# Mutating a minibinder against a clostridial HIT family protein

The target, a HIT family protein from Clostridia: MNCKYCQKRDYLLENEFAYAKFDTNPTTPGHMLIVPKRHVTDYNYLTEQEKEAMHQLVDMSKDALAGIYNPSDYNLSMNVCEANGQAEHLYFNLIPKYVEAENTNTEIA

The starting minibinder, 82 residues long: GSLLRIRVPKELREFPPGPGAEVEVTVDAGDKELARLFARFAFIIEALRRNGEKMSPEERRKFREKARRLLERIEEEERAQQ

In silico complex, binder last:
């Protein structure tokens, strides 16, 4: 299988069942991908250990992002297999949110 | 065990920065403070690598200073665990 997410390139954090990396095409500054190491295409196929591993990296990423970007909140979502019917390697999108006003969005973009 | 690997680019570990190679750090996830410090360090270094040329010199200096202080805290934490 020629899946780029199975190859674990350019990651920042890794535990037993998952890794985390910055998205190369971020929605907002600090957009992270949280990716299980196993090629899993549906959330219901994740083991409980895999779910715990992914959420550990979400929590660690949020702590690190707070120190850099000081976001006001986060969106956590999953990619889904869309119209083409091809199963894709599942990952979480951790997307920082920023208040438009003057406060926290003065950090690095 | 519950191990956490944190990928740390080497350039800012040798202040002032020199040519860097990637360094992988393994931390026991139960050592929450050391893991937290290394993760913050790695995230700052990567932010500097991705966006450093677009930062003002003042912003770059602030981020480098944060990284330096984190490295000092990491070294203190490691020494305390001898």
């Amino acid at each position: 299988m020629n899946c780029k997410y199975c190859q674990k390139r350019d990651y920042l954090l890794e535990n037993e069942f998952a890794y985390a990396k910055f998205d190369t095409n971020p929605t907002t500054p600090g957009h992270m991908l949280i990716v299980p190491k196993r090629h899993v295409t549906d959330y219901n196929y994740l083991t409980e250990q895999e779910k715990e591993a992914m959420h550990q990296l979400v929590d660690m990423s949020k702590d690190a992002l707070a120190g850099i970007y000081n976001p006001s909140d986060y969106n956590l979502s999953m990619n889904v297999c869309e119209a083409n019917g091809q199963a894709e390697h599942l990952y979480f999108n951790l997307i920082p949110k920023y208040v438009e006003a003057e406060n926290t969005n003065t950090e690095i973009a | 065990g519950s191990l956490l690997r944190i990928r740390v680019p080497k350039e800012l570990r040798e202040f002032p920065p020199g040519p860097g190679a990637e360094v992988e750090v393994t931390v026991d996830a139960g050592d929450k403070e050391l893991a937290r410090l290394f993760a913050r360090f790695a995230f700052i270094i990567e932010a500097l690598r991705r966006n450093g040329e677009k930062m003002s010199p003042e912003e770059r200096r602030k981020f480098r200073e944060k990284a330096r202080r984190l490295l000092e805290r990491i070294e203190e934490e490691e020494r305390a665990q001898q």

The site combines a strand edge around target Y11 to E14 with a hydrophobic patch that includes L12, L13, F22, M32, A64, L65 and I68. The binder's first strand pairs with that edge through R5 and R7, while its first helix lays F43 into the patch. Nearby, binder L4 meets target M60, and binder R36 and R40 form salt bridges with target D63.

Every structure and outcome here comes from a prediction model, with nothing measured in an assay. Each round mutates the template, meaning the current best design, and is compared with it.

## 1. F43->Y and F63->P

Given F43->Y and F63->P, the model expects greatly diminished binding. It cannot place the complex reliably. Binder F43 sits among greasy side chains, where a hydroxyl may be hard to bury. Binder F63 rests against target I68, and proline there could disrupt the second helix. Either could be responsible. The template stays.

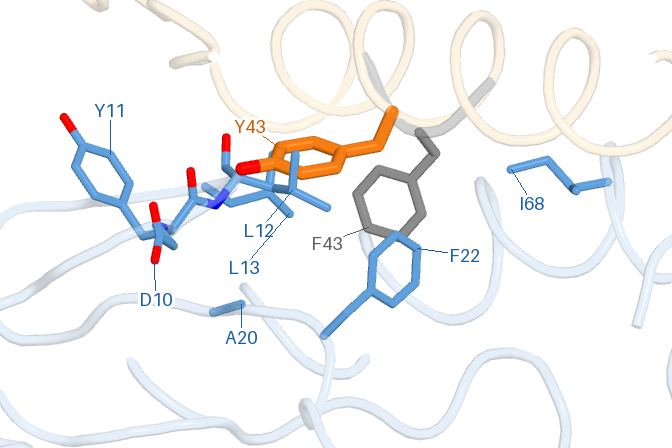
F43->Y laid onto the earlier pose near target L12, L13, F22 and I68, with the old side chain gray, the new one orange and target residues blue. Here and below, any dashes link polar atoms that lie close in one sampled model; some don't hold up in repeat predictions, and the text doesn't count them.

## 2. A42->S and R50->M

Consider A42->S and R50->M, both in the first helix. Predicted affinity is neither raised nor lowered. Binder R50 lies against target F22 and hydrogen-bonds to the D23 backbone. Methionine gives up that bond but touches F22 and T24, perhaps an even trade. Position 42 grazes target L12 either way. Neither mutation is kept.

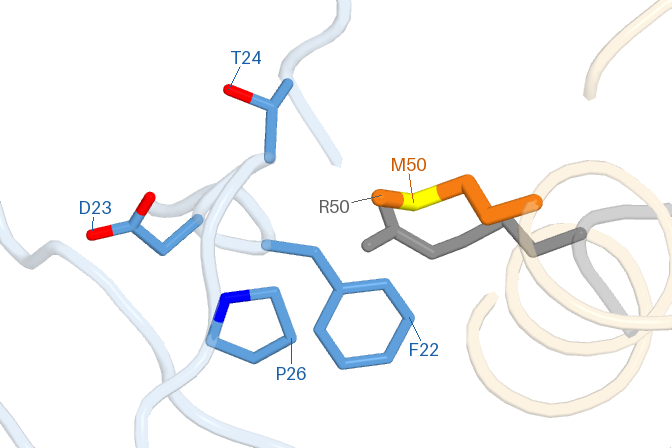
R50->M beside target F22, D23 and T24.

## 3. F43->L and E46->L

The binder is changed by F43->L and E46->L. What follows for predicted binding is severe impairment, with no dependable binding mode. Both original residues contact target L12 and F22, so the pair alters the patch from two sides. Being hydrophobic is apparently not enough, and shape may matter too. Both are discarded.

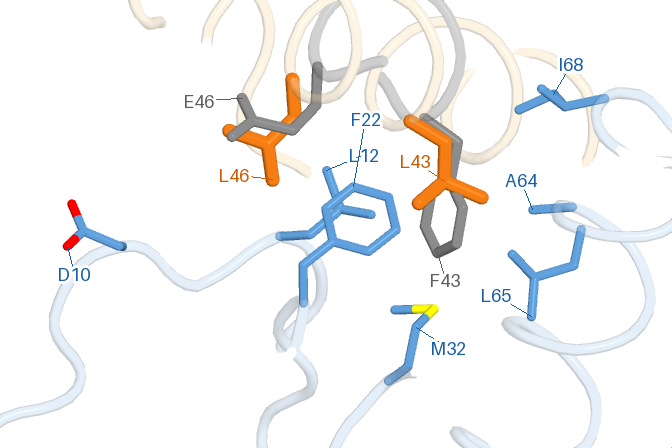
F43->L and E46->L near target L12, F22, M32 and I68.

## 4. L4->F and A35->M

L4->F with A35->M is worth a look, because it impairs modelled binding. On the first strand, binder F4 reaches beyond target M60 to N15, Q56 and L57. Binder M35 also presses on M60, which alanine only brushed. Despite the added contacts, two larger side chains may crowd this corner. The template stands.

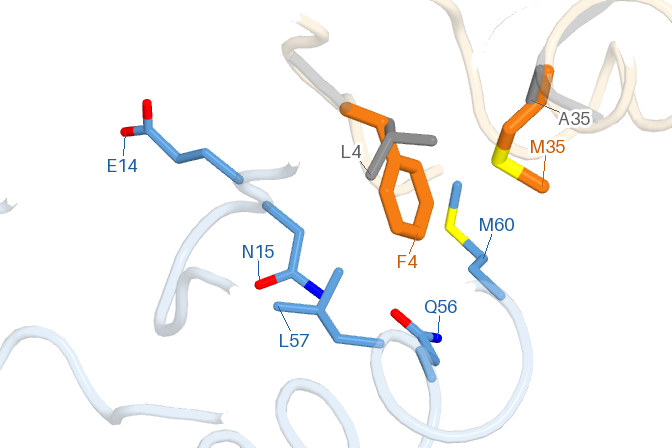
L4->F and A35->M around target N15, Q56, L57 and M60.

## 5. E24->D and F43->I

If the binder undergoes E24->D and F43->I, its complex is predicted to form about as readily. Binder I43 retains target F22, M32 and A64 but loses the rest of the patch. On the second strand, D24 hydrogen-bonds to target Y11 and escapes the like charge of E14. That may offset the thinner packing, or isoleucine may simply fit adequately. Neither is adopted.

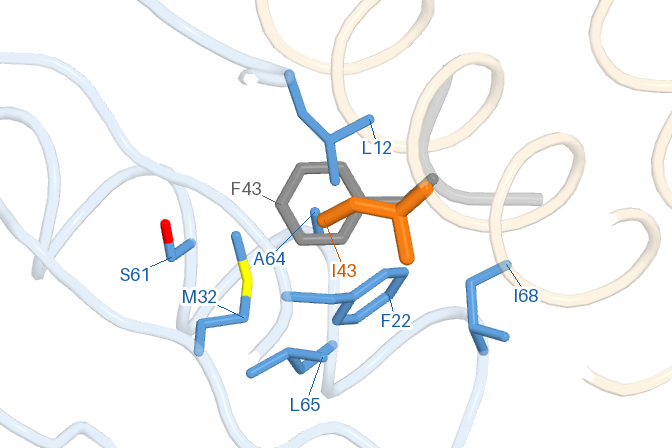
F43->I among target L12, F22, M32, A64 and I68.

## 6. F43->S and E59->G

Given F43->S and E59->G, expected binding is sharply diminished, and no convincing complex emerges. A small, polar serine would leave the hydrophobic patch unfilled. Binder E59 makes no lasting contact with the target, although glycine could loosen the second helix. The template is unchanged.

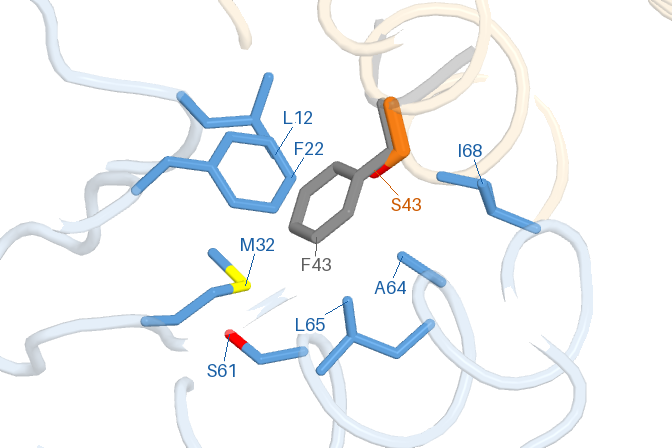
F43->S facing target L12, F22, M32, L65 and I68.

## 7. L4->V and K66->M

Consider L4->V and K66->M. Relative to the template, predicted affinity is raised. Binder V4 still contacts target M60, and valine's branched shape suits a strand. In the second helix, M66 trades lysine's hydrogen bond to the target G67 backbone for light contact with G67 and I68. The salt bridge from binder R7 to target D10 disappears, as it did in rounds 2, 4 and 5, so it seems dispensable. Credit can't be divided, and both mutations enter the template.

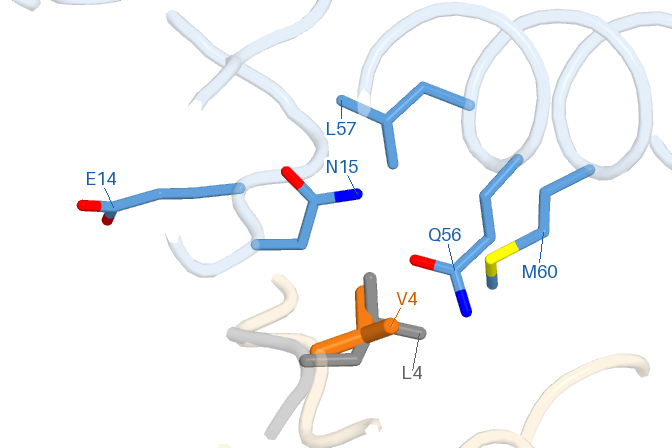
L4->V near target N15, Q56, L57 and M60.

## 8. V4->I and N51->H

The binder is changed by V4->I and N51->H. The computed result is impaired binding. Binder I4 adds target Q56 to its M60 contact, while position 51 stays clear of the target. As in round 4, reaching further from position 4 accompanies a loss, though the histidine could also be responsible. Both are dropped.

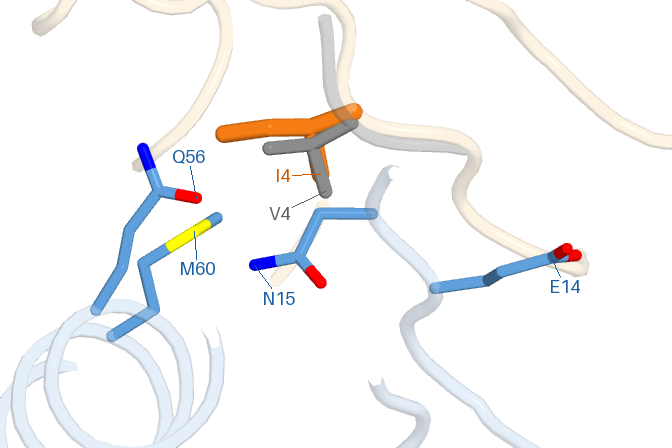
V4->I beside target Q56 and M60.

## 9. E24->R and A47->V

E24->R with A47->V impairs predicted binding. In this template, binder E24 hydrogen-bonds to target Y11, whereas arginine only leans against it. Binder V47 turns faint contact into firmer packing with target F22, I68 and Y69.

The binder also shifts. Its V25 now pairs with the backbone of target L12 and E14, while R5 loses its pairing with E14 and V4 leaves M60. The new arrangement seems a poorer fit, and the template stays.

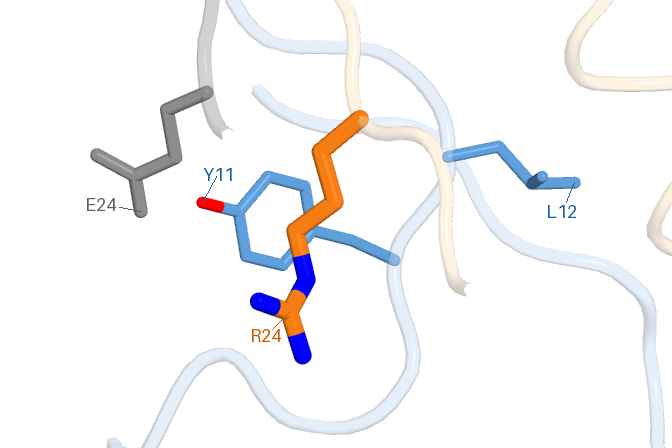
E24->R near target Y11 and L12, with the old binder laid onto the new pose.

## 10. E24->R and A42->V

If the binder undergoes E24->R and A42->V, the complex is expected to form far less readily. Binder R24 hydrogen-bonds to target Y11 and removes the like-charge pairing with E14, which looks helpful on paper. Binder V42 bears on target L12 where alanine merely grazed it. Crowding is possible, but arginine has now appeared in two losses. Neither is kept.

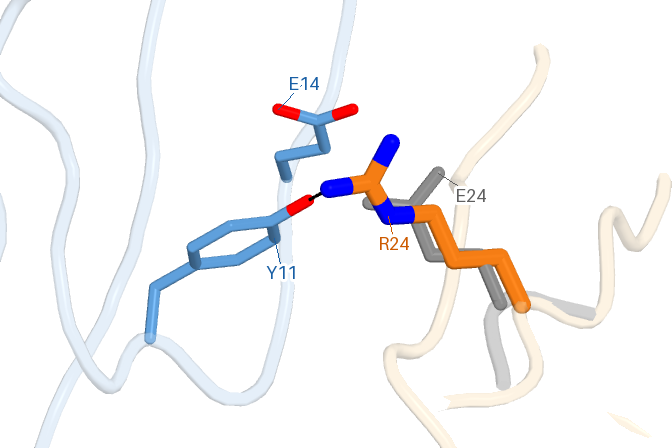
E24->R beside target Y11 and E14.

## 11. A35->P and R36->E

Given A35->P and R36->E, the model expects much weaker binding. Binder R36's salt bridge with target D63 becomes a meeting of two negative charges, and binder R40 loses its bridge to D63 too. Proline still skims target M60 but may distort the first helix. Both explanations are plausible, and the pair is discarded.

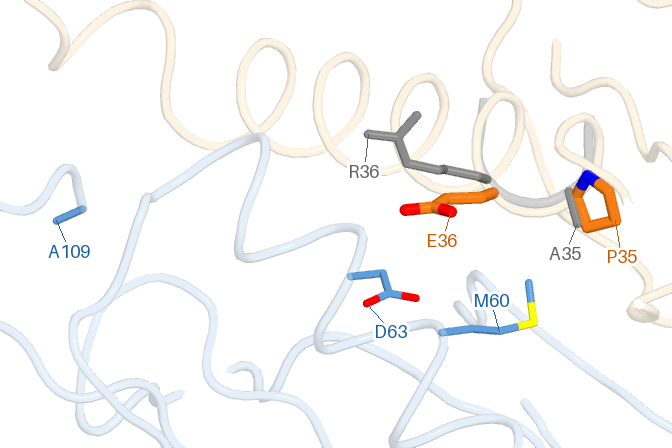
A35->P and R36->E near target M60 and D63.

## 12. K62->L and R73->Y

Consider K62->L and R73->Y, both in the second helix. Predicted affinity is greatly lowered. Neither position has a persistent target contact before or after, but binder F63 loses its hold on target I68. The helix may sit differently, though the contacts explain little. The template stands.

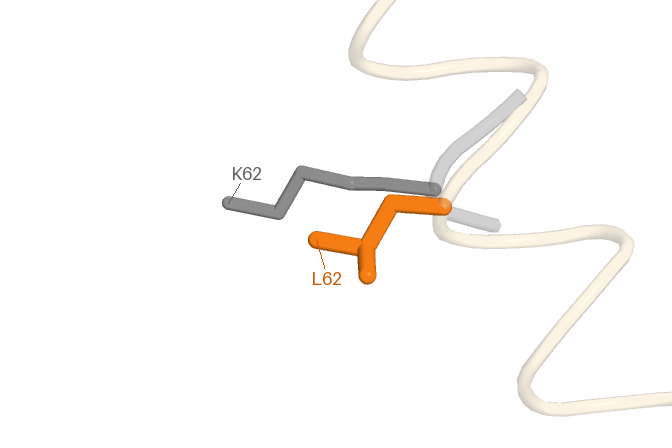
K62->L with the old binder laid onto the new pose and no target residue close enough to draw.

## 13. G1->S and R50->M

The binder is changed by G1->S and R50->M. What follows is a predicted enhancement of binding. Binder M50 again exchanges the hydrogen bond to target D23 for packing against F22 and T24, and its flexible, nonpolar chain suits an aromatic neighbour. S1, at the binder's tip, stays off the target. Since R50->M was part of a neutral pair in round 2, the gain may depend on serine or on the newer template. Both carry forward.

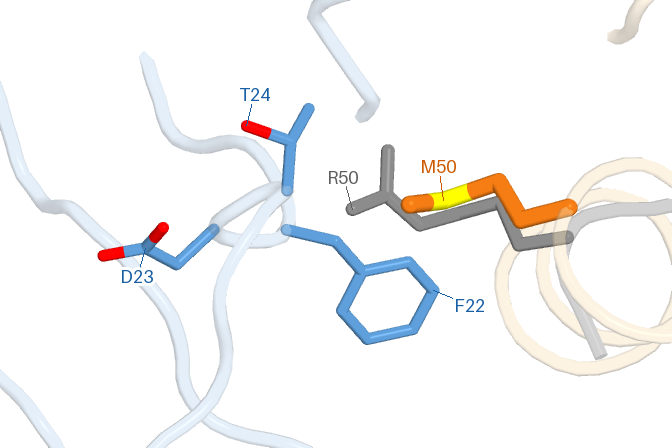
R50->M against target F22, D23 and T24.

## 14. A42->S and K62->R

A42->S with K62->R improves modelled binding. Binder S42 brushes target L12 just as alanine did, and R62 keeps a positive charge without engaging the target. The contacts don't account for the gain, and A42->S was also in round 2's neutral pair. Both join the template.

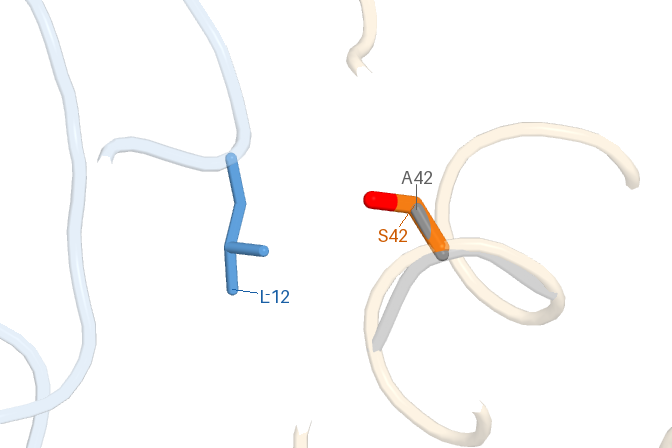
A42->S next to target L12.

## 15. E24->D and R64->Y

If the binder undergoes E24->D and R64->Y, the complex is predicted to form about as readily. Binder D24 preserves the hydrogen bond to target Y11, packs less against it and remains near E14. Position 64 stays out of the interface. Binder R7 loses its bond to the Y11 backbone but gains contact with L12, perhaps balancing out. The template stays.

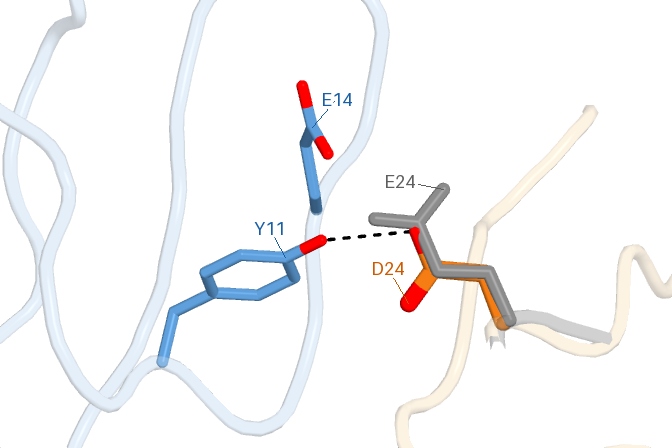
E24->D beside target Y11 and E14.

## 16. D28->P and A29->L

Given D28->P and A29->L, expected binding is greatly diminished. Binder A29, in a loop, lightly touches target Q56 and M60, while leucine settles against Q56 alone. Position 28 makes no lasting target contact, but proline could strain the end of the second strand. Backbone strain or added bulk might explain the loss. Both are dropped.

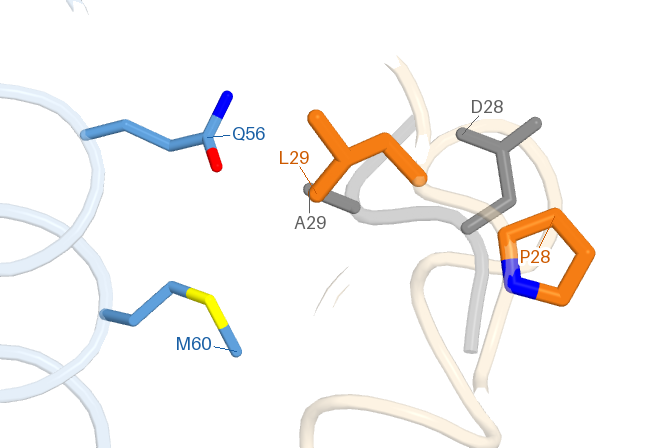
D28->P and A29->L near target Q56 and M60.

## 17. V4->I and S42->Y

Consider V4->I and S42->Y. Predicted affinity falls steeply, and the model finds no trustworthy placement. Binder I4, beside target M60, still allowed a complex in round 8. That casts suspicion on tyrosine, which may be too large for the space by target L12, although it is never tested alone. Neither is kept.

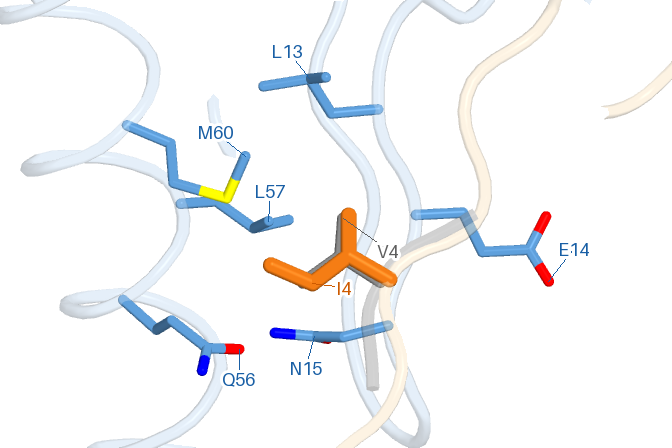
V4->I near target N15, Q56, L57 and M60.

## 18. R13->P and E24->D

The binder is changed by R13->P and E24->D, with no net effect on predicted binding. Position 13 lies in a loop off the interface, where proline is often tolerated. Binder D24 keeps the hydrogen bond to target Y11, while shedding both the packing against it and the closeness to E14. Binder R7 again loses its bond to the Y11 backbone. The template holds.

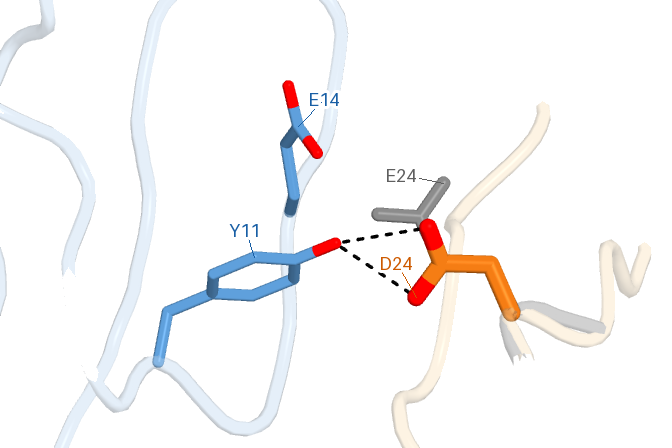
E24->D alongside target Y11 and E14.

## What this target wants

The best design comes from round 14 and carries G1->S, L4->V, A42->S, R50->M, K62->R and K66->M. Its interface is confidently modelled, and its predicted binding is far better than the starting design's.

Its sequence: SSLVRIRVPKELREFPPGPGAEVEVTVDAGDKELARLFARFSFIIEALRMNGEKMSPEERRRFREMARRLLERIEEEERAQQ

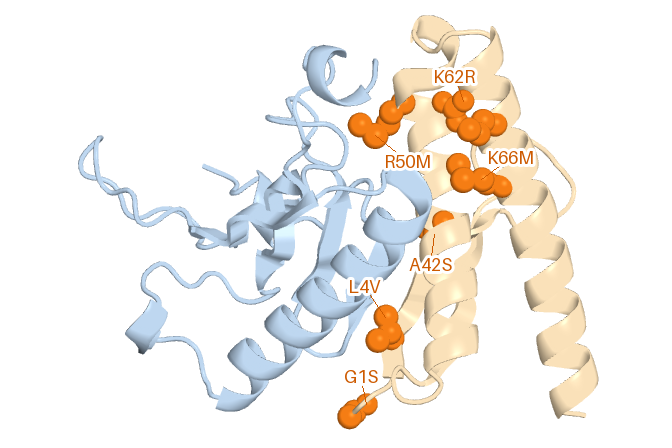
The final complex, with the target pale blue, the binder pale orange and side chains that differ from the start as orange spheres.

The predictions favor a substantial hydrophobic side chain at binder position 43, filling the patch around target L12, F22, M32 and I68. Phenylalanine covers it broadly, and isoleucine is tolerated alongside D24. Tyrosine, leucine and serine each appear in pairs that lose the modelled complex. Around this anchor, binder E46 and M50 cover target F22, I44 and F63 cover I68, and R40 hydrogen-bonds to the D63 backbone.

Along the strand edge, the favored designs keep binder R5 and R7 paired with the backbone of target E14 and L12, with R5 also forming a salt bridge to E14 and I6 resting on L13. Binder position 24 does best with glutamate or aspartate hydrogen-bonded to target Y11. Compact residues are favored at the margins: valine at 4, beside target M60, and serine or alanine at 42, beside L12.

The predictions disfavor pairs that add bulk at binder positions 4, 29, 35, 42 or 47, put arginine at 24, set an acid opposite target D63, or place proline in a helix or strand. Because every mutation comes with a partner, these preferences are inferences from the pairs.